Reading a Binder Interface on the DNA Polymerase III Chi Subunit

The surface covered by the binder centers on a helix of the target, where Asp46 and Arg47 lie close to the nonpolar side chains of Trp50 and Leu51. The chain then runs into a loop from Gly52 to Pro59, containing Glu54, Glu55 and Phe57, and on to His60 in a strand. Leu70, Gln71 and Pro72 lie at another edge. The target is the chi subunit of DNA polymerase III from Alphaproteobacteria, a part of the bacterial replication machinery. Every structure and binding outcome described here was computed by a model, and none was measured.

Target sequence: MGEARFYHLTRSGQDAVLAQLLPRSLQSGWHVVVRGCDSARLDHIDRMLWLGAEEGFLPHGLAGGPNDALQPILLTTGTDRPNGAQCLMCIDGAPVEPEEARGLERVCVIFDGSDPAARDVARDQWRRLTGAGIAAEYWSEESGRWQKKAESAARPTGGDAG

The starting binder was a minibinder of 94 residues that met this surface mainly with its first and third helices. In helix 1, Lys6 and Trp9 lay against the target's helix and loop; in helix 3, Arg63 paired with the target's Asp46, while Phe70 and Tyr74 reached its prolines. Each mutant below was compared with the current lead, the best design up to that point.

Starting binder sequence: DRYIDKLLWMLDFLEAEIRNFPEISEEISEEWKPVSKDIREEIRERYKDYDREDREEALIKYRRELNKVFSLLYHQLNRNSPLWRELLERLRRR

Backbone model:
């Protein structure tokens, strides 16, 4: 069953949050799609992941080649998940539909808290996902550390209680 | 040079993992051999003559080939076996 987490960026940058979430997602046994809107942003993330820790490596690739299905972490501007991802990380307002979220283990919506338009998009996504009964948590670091600021419990769609 | 050190670390890591998991298909070994040879030759013969920008560009070129080989290795390991969990722990530099 899907669970959404919204990350309101204020102190940490998107790069730092991805660098924390991606290794933990692989450790959970998940493949991941990082879905964005801007190929230059995804190229930057690709380089950051390659050069991250000096003595470490996260297996990943940019979408659009013959190896998309092989990549445990796939960076894409598309809306498919050819690597069979259980976890979807939406950056920069990239879309996710409630039906897609139900089929995933985790959806992370990561947005720039200093940008009012980004906040509006995230708020609309929250309403769409929670309105469809998907469990959600909202996290912010404006106090200096990540703190859960809100949550919405999952609502069964056919009497399912998990 | 951190780019060269990262590249050499990846070569040694992948070579060791390919050796340690003999059920890995011959296809992965055939993909790996020319990539490893090209990278080691590039380091030995040419990098002393490149300025820093040229070195970064050349090294970034090989990261994509290494990502392919590493992802093939990751894909072919049985996710339900100890080899899968062991690989994930090694990626974290345990």
């Amino acid at each position: 069953m899907g669970e959404a987490r919204f990350y309101h960026l204020t102190r940490s940058g998107q790069d730092a949050v991805l660098a924390q979430l991606l290794p933990r997602s692989l450790q959970s046994g998940w493949h991941v799609v990082v879905r964005g809107c801007d190929s230059a942003r995804l190229d930057h993330i690709d380089r950051m992941l390659w050069l991250g820790a000096e003595e470490g490596f996260l297996p990943h690739g940019l979408a659009g080649g013959p190896n998309d299905a092989l990549q445990p972490i796939l960076l894409t501007t598309g809306t498919d998940r050819p690597n069979g991802a259980q976890c979807l990380m939406c950056i920069d307002g990239a879309p996710v539909e409630p039906e897609e979220a139900r089929g995933l283990e985790r959806v992370c919506v990561i947005f720039d808290g200093s940008d009012p338009a980004a906040r509006d998009v995230a708020r609309d996504q929250w309403r769409r996902l929670t309105g469809a009964g998907i469990a959600a948590e909202y996290w912010s670091e404006e106090s200096g550390r990540w703190q859960k600021k809100a949550e919405s419990a999952a609502r069964p769609t056919g009497g399912d209680a998990g | 040079d951190r780019y060269i050190d990262k590249l050499l670390w990846m070569l040694d890591f992948l070579e060791a993992e390919i050796r340690n998991f003999p059920e890995i298909s011959e296809e992965i070994s055939e993909e790996w051999k020319p990539v490893s040879k090209d990278i080691r030759e590039e380091i030995r013969e040419r990098y002393k003559d490149y300025d820093r920008e040229d070195r970064e560009e050349a090294l970034i070129k090989y990261r994509r080939e290494l990502n392919k080989v590493f992802s093939l290795l990751y894909h072919q390991l049985n996710r339900n076996s100890p080899l899968w969990r062991e690989l994930l722990e090694r990626l974290r530099r345990r």

The first mutant carried N67Y and Y74D, both in helix 3. Asn67 had hydrogen-bonded to the backbone of the target's His60, and Tyr74 had packed on its Pro59 and Pro72. Predicted binding by this mutant trailed that of the current lead, so neither mutation was kept. The model gave no reliable placement for the new side chains. One likely factor was the loss of an aromatic ring beside two prolines, since aspartate is small and charged.

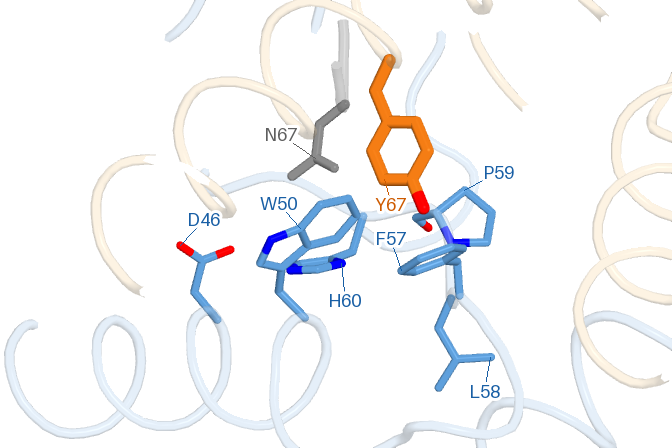
N67Y, with the old side chain in gray, the new one in orange and target residues, including Trp50, Pro59 and His60, in blue. Throughout, dashed lines are the polar contacts of just the one model drawn; the description keeps to bonds found in a majority of the models.

The second mutant combined R2P in helix 1 with R63E, R64K and Y74F in helix 3. Arg63 had packed on the target's Trp50 and formed a salt bridge with Asp46; Tyr74 had touched the two prolines, and Arg2 and Arg64 had no steady contact. The mutant's affinity was estimated to be far lower than that of the current lead, which stood unchanged. No dependable pose emerged. R63E probably contributed by placing a negative charge near Asp46, although four mutations were made together.

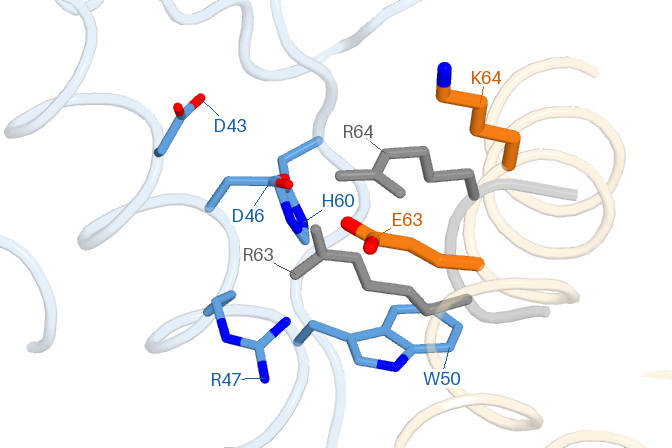
R63E and R64K, near the target's Asp43, Asp46, Arg47 and Trp50.

The third mutant carried R79Q, in a loop, and L91M, in helix 4. Neither original residue had a steady contact with the target. When the mutant was scored, the predicted verdict was neutral, and the current lead was retained. Gln79 still touched nothing steadily, while Met91 now packed on the target's Gly56, Phe57 and Leu58. Those added contacts evidently brought no clear predicted benefit.

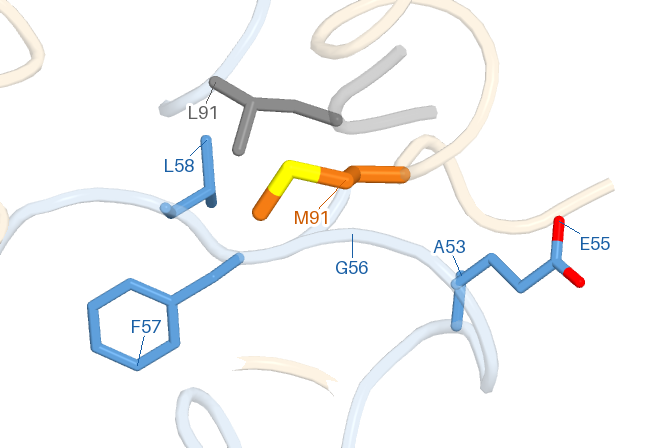
L91M, near the target's Gly56, Phe57 and Leu58.

The fourth mutant had a single mutation, K6A, in helix 1. Lys6 had packed on the target's Trp50 and hydrogen-bonded to the backbone of Ala53 and Gly56. The predicted outcome was a large gain in binding, and K6A was carried forward as the current lead. The binder shifted on the surface: Ala6 packed on Glu55, Tyr3 gained contacts with Leu51 and Glu54, and Glu56 packed on Leu51. Trp9 lost contacts with Glu55 and Gly56, and the salt bridge from Arg63 to Asp46 disappeared. The smaller side chain may have allowed this new fit, but the contacts alone do not account for so large a gain.

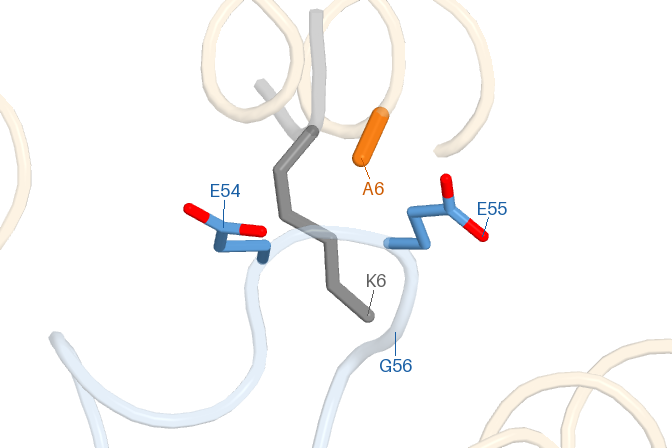
K6A, near the target's Glu54, Glu55 and Gly56.

The fifth mutant combined E56V, in helix 3, with R79F, in the loop. In the shifted pose, Glu56 packed on the target's Leu51, and Arg79 hydrogen-bonded to His31 and to the backbone of Gly29. Predicted binding trailed that of the current lead by a wide margin, and both mutations were dropped. Val56 kept its contact with Leu51, but Phe79 only packed on Gly29, and Arg63 lost hydrogen bonds to the backbone of Glu54 and Gly56. Phenylalanine cannot replace arginine's polar contacts, which probably explains part of the loss.

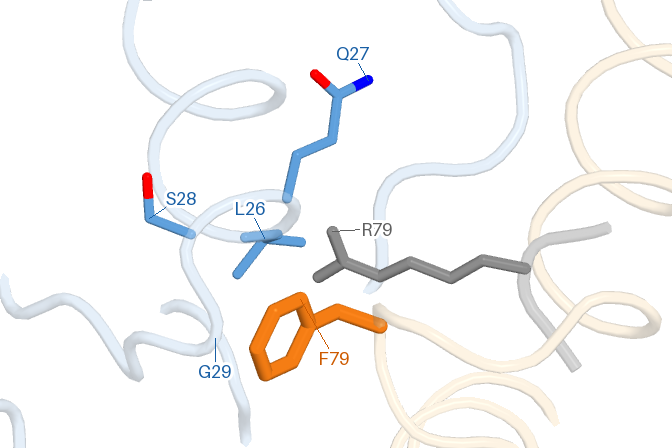
R79F, near the target's Leu26, Gln27, Ser28 and Gly29.

The sixth mutant carried E57K, L66T, K68G and Y74F, all in helix 3. Glu57 had formed a salt bridge with the target's Arg47, Leu66 had packed on Phe57, and Tyr74 had hydrogen-bonded to His31 and packed on it and Pro72. Lys68 had no steady contact. Affinity was estimated to be far lower than that of the current lead, which remained in place. The new contacts could not be assigned with confidence. E57K probably set two positive charges against each other, but its share of the loss is unknown.

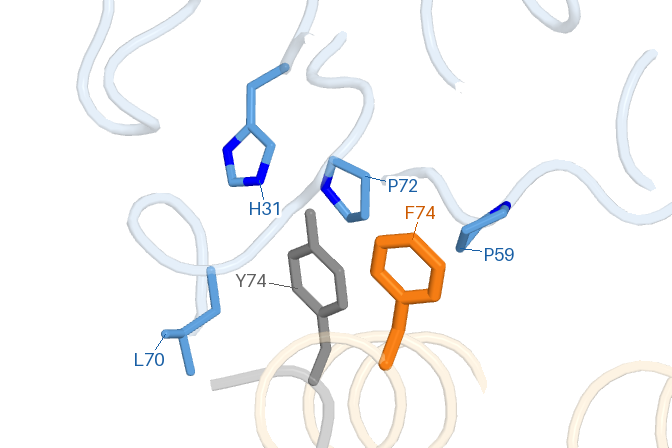
Y74F, near the target's His31, Pro59, Leu70 and Pro72.

The seventh mutant paired R63D with K68T in helix 3. Arg63 now packed on the target's Trp50 and hydrogen-bonded to the backbone of Trp50, Ala53, Glu54 and Gly56; Lys68 had no steady contact. The computed verdict was a large loss, and the current lead was kept. Again the model offered no trustworthy pose. The short, negative aspartate was presumably a poor substitute for an arginine with so many hydrogen bonds.

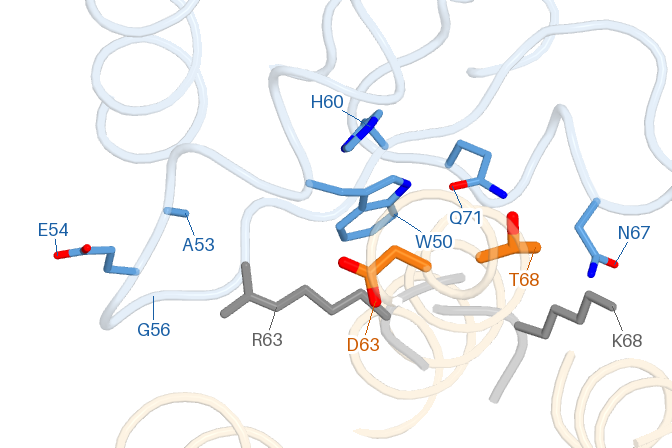
R63D and K68T, near the target's Trp50, Ala53, Glu54 and Gly56.

The eighth mutant joined I60L, R64Y and F70Y, in helix 3, to R90K, in helix 4. Ile60 had packed on the target's Arg47, Trp50 and Leu51; Arg64 had paired with Asp46 and packed on Trp50; Phe70 had packed on Phe57 and Pro59; and Arg90 had only skimmed Glu55. The predicted outcome was a large loss of binding, and none of the four was adopted. The mutant's placement was too uncertain to read. R64Y removed the charge opposite Asp46, a plausible but unisolated cause.

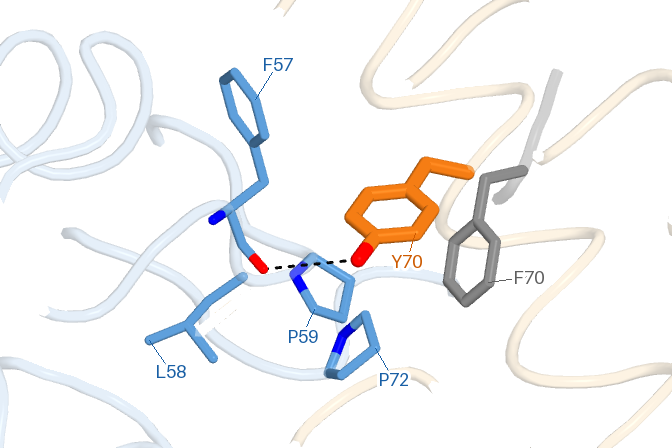
F70Y, near the target's Phe57, Leu58, Pro59 and Pro72.

The ninth mutant carried E57S and R64I in helix 3, and L91Q and R92Q in helix 4. Glu57 and Arg64 had made salt bridges with the target's Arg47 and Asp46, respectively, while Leu91 had packed on Leu58 and Arg92 on Gln27. Binding was predicted to fall far short of that of the current lead, which was left as it was. No new contact could be read with confidence. The removal of two opposite-charge pairs probably hurt.

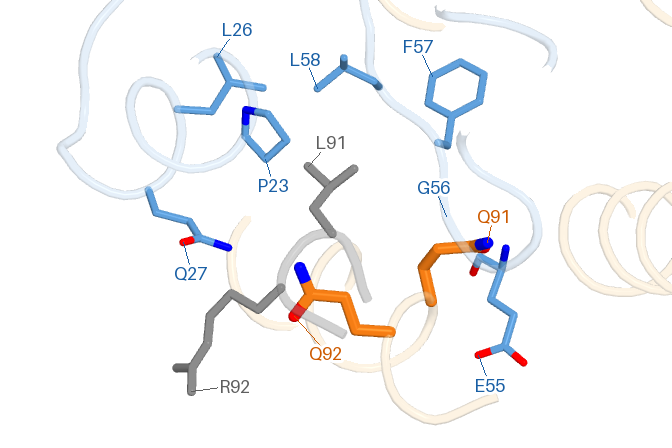
L91Q and R92Q, near the target's Gln27, Phe57 and Leu58.

The tenth mutant had one mutation, P82S, in helix 4, where Pro82 had no steady contact with the target. Its affinity was estimated to be close to that of the current lead, and the proline was retained. Ser82 also stayed clear of the target, although Asn67 gained a contact with Pro59. A position so far from the interface would be expected to have little direct influence.

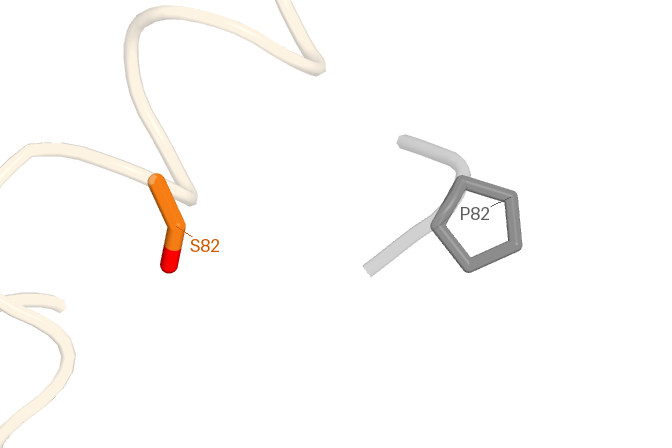
P82S, at a position with no target residue close enough to be drawn.

The eleventh mutant carried F70Y and S71I, neighbors in helix 3. Phe70 had packed on the target's Phe57 and Pro59; Ser71 had packed on Leu70 and hydrogen-bonded to Gln71. The computed verdict was a gain, and both mutations entered the current lead. Tyr70 kept both of the old contacts, while Ile71 packed on Asn67 and Leu70 of the target. Tyr3 and Ala6 lost contacts elsewhere. The larger nonpolar side chain at position 71 probably suited Leu70, but the two mutations were not separated.

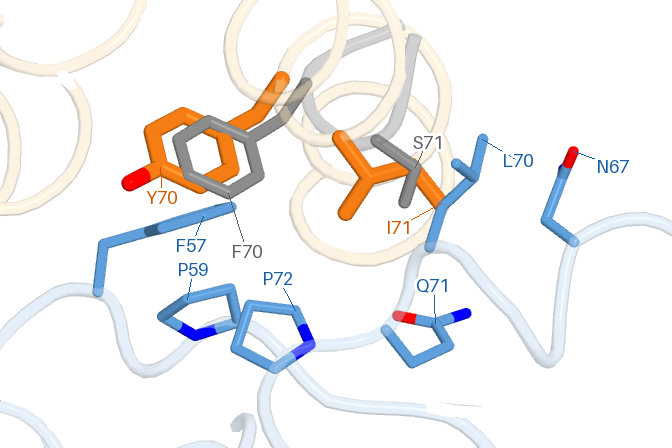
F70Y and S71I, near the target's Phe57, Pro59, Asn67 and Leu70.

The twelfth mutant combined I60D with Y70W in helix 3. Ile60 had packed on the target's Arg47, Trp50 and Leu51, and Tyr70 on Phe57 and Pro59. The predicted outcome was a large loss of binding, and the current lead stood. Trp70 preserved its predecessor's contacts, but Asp60 had no steady contact and the pose shifted. A charged side chain was probably ill suited to the nonpolar surface of Trp50 and Leu51.

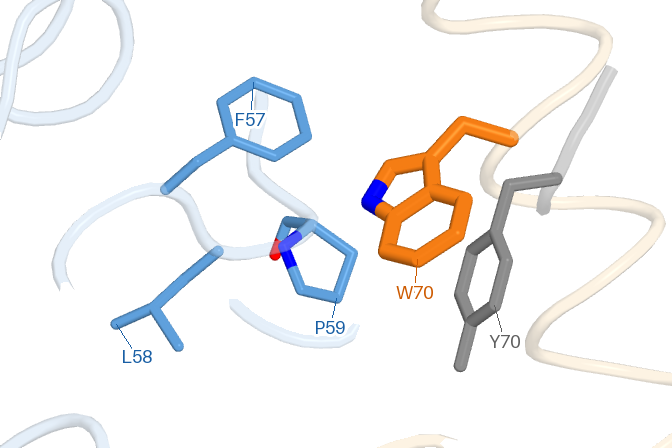
Y70W, near the target's Phe57, Leu58 and Pro59.

The thirteenth mutant tested I60V alone, at the same position facing the target's Arg47, Trp50 and Leu51. Its predicted binding trailed that of the current lead, and Ile60 was kept. Val60 touched the same three residues. Being smaller, it probably filled the space less fully.

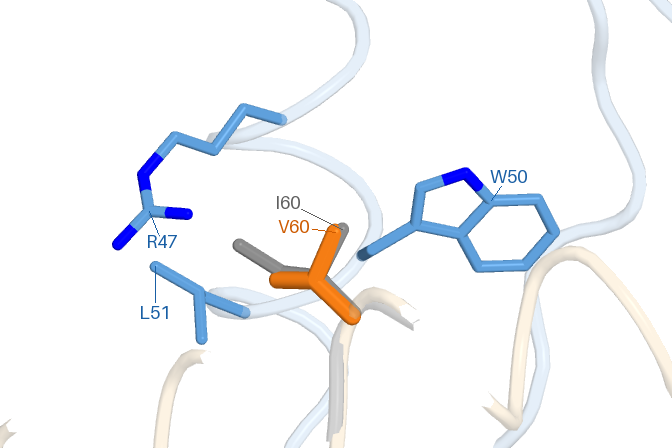
I60V, near the target's Arg47, Trp50 and Leu51.

The fourteenth mutant carried D5N and R19E in helix 1, E56K in helix 3 and N80P in the loop. Glu56 had packed on the target's Leu51; the other three residues had no steady contact. Affinity was estimated to be higher than that of the current lead, and all four mutations were carried forward. Asn5 now packed on and hydrogen-bonded to Glu54, Lys56 still packed on Leu51, and Trp9 regained contacts with Glu55, Gly56 and Phe57. Positions 19 and 80 stayed out of contact. Removing the negative charge of Asp5 near Glu54 may have helped, though no single mutation can be credited.

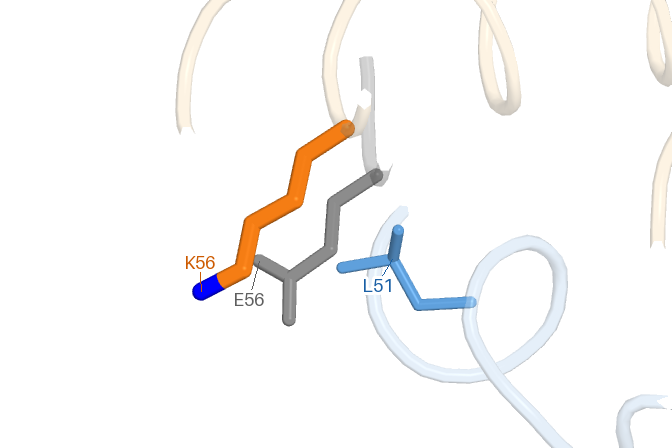
E56K, near the target's Leu51.

The fifteenth mutant combined R2P and M10Q in helix 1, R64K in helix 3 and L88Q in helix 4. Arg2 had hydrogen-bonded to the backbone of the target's Gly52, Met10 had packed on Phe57, Arg64 had paired with Asp46 and packed on Trp50, and Leu88 had packed on Leu26 and Gln27. The computed verdict was a large loss, and the current lead was unchanged. Lys64 kept the salt bridge and Gln10 still met Phe57, but Pro2 merely grazed Glu54 and Gln88 lost its contacts. Polar glutamine was probably a poorer partner for Leu26.

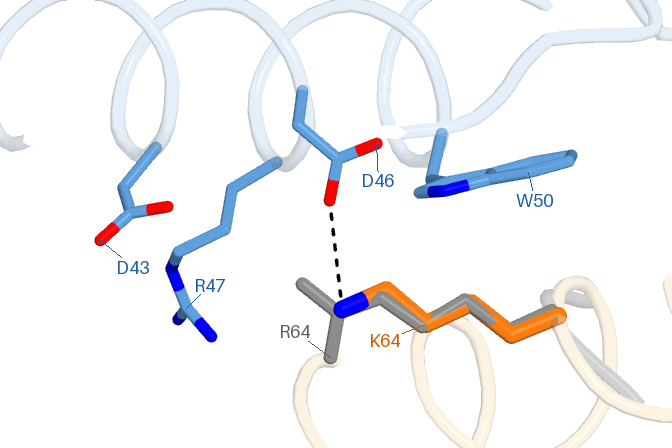
R64K, near the target's Asp43, Asp46, Arg47 and Trp50.

The sixteenth mutant carried L59I, I60V and R64M in helix 3 and L87W in helix 4. Leu59 had packed on the target's Leu51, Ile60 on Arg47, Trp50 and Leu51, and Leu87 on Gly56; Arg64 had paired with Asp46 and packed on Trp50. The predicted outcome was a loss of binding, and the mutations were set aside. Met64 kept only Trp50, Val60 lost Arg47, and Trp87 made only glancing contact with Glu55 and Gly56. Uncharged methionine could not pair with Asp46, a probable contributor.

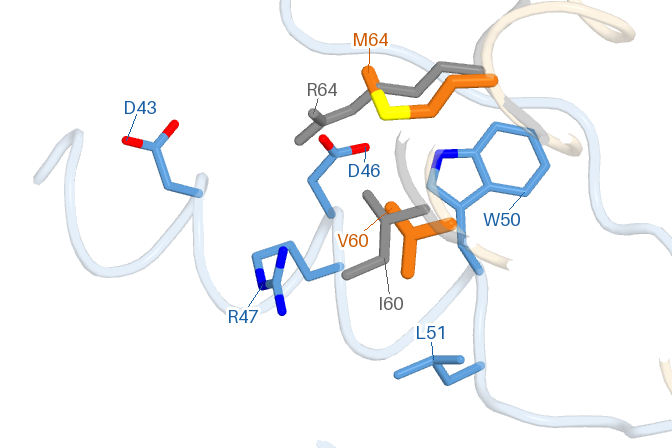
I60V and R64M, near the target's Asp46, Arg47, Trp50 and Leu51.

The seventeenth mutant had the single mutation A58F, in helix 3, where Ala58 had no steady contact with the target. Predicted binding trailed that of the current lead, and the alanine was kept. Phe58 did not reach the target either, yet Asn5 and Ala6 lost their contacts with Glu54. The much larger side chain may have disturbed the binder itself, but the contacts do not settle the cause.

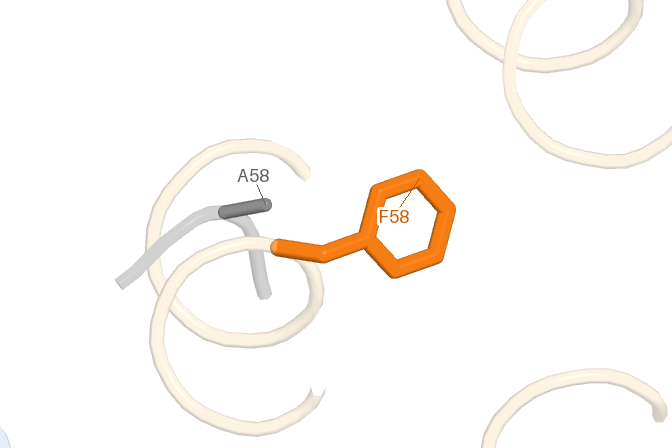
A58F, at a position with no target residue close enough to be drawn.

The eighteenth mutant joined R63L, R64Y and I71N, in helix 3, to W84V, in helix 4. Arg63 had hydrogen-bonded to the target's backbone from Trp50 to Gly56, Arg64 had paired with Asp46, Ile71 had packed on Asn67, Leu70 and Gln71, and Trp84 had packed on Leu26 and Pro59. Affinity was estimated to be far lower than that of the current lead, which was retained. The model could not settle on a pose. Losing both arginine charges probably mattered, although the mutations cannot be separated.

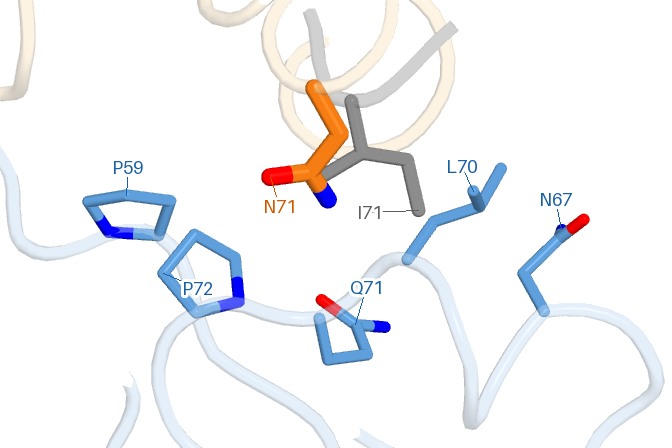
I71N, near the target's Pro59, Asn67, Leu70 and Gln71.

The best design overall was therefore the fourteenth mutant, which carried D5N, K6A, R19E, E56K, F70Y, S71I and N80P relative to the start. Its predicted binding was far better than that of the starting design.

Final binder sequence: DRYINALLWMLDFLEAEIENFPEISEEISEEWKPVSKDIREEIRERYKDYDREDRKEALIKYRRELNKVYILLYHQLNRPSPLWRELLERLRRR

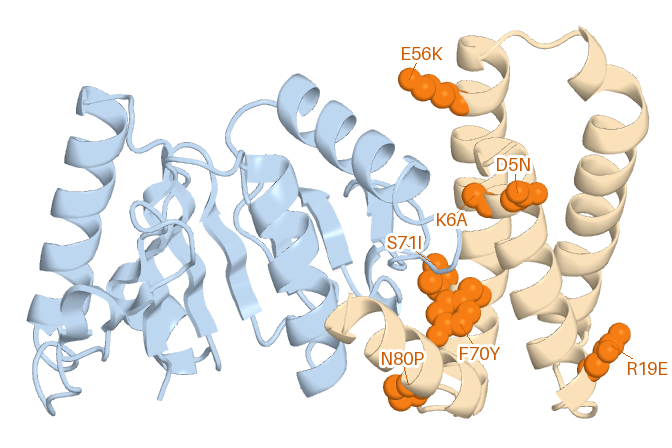
The whole final complex, with the target in pale blue, the binder in pale orange and the side chains that differ from the start as orange spheres.

What this target wants from a binder, according to the predictions, is a third helix that combines nonpolar packing with well-placed charge. Position 60 favored isoleucine against the target's Trp50 and Leu51: valine alone was worse, and the mutants with leucine or aspartate there were far worse. Position 63 favored arginine, which bonded to the backbone between Trp50 and Gly56; every mutant that replaced it lost, always alongside other changes. With the same doubt, position 64 favored a positive charge facing Asp46, preferably arginine, and position 57 a negative one facing Arg47. Tyrosine at position 70 and isoleucine at 71 suited Phe57, Pro59 and Leu70 as a pair. In helix 1, alanine at position 6 was the clearest single gain, and asparagine at position 5 fitted beside Glu54. In helix 4, leucine at position 88 packed on Leu26. The predictions advised against a lysine at position 6, a bulky side chain at position 58, and acids at positions 60 and 63.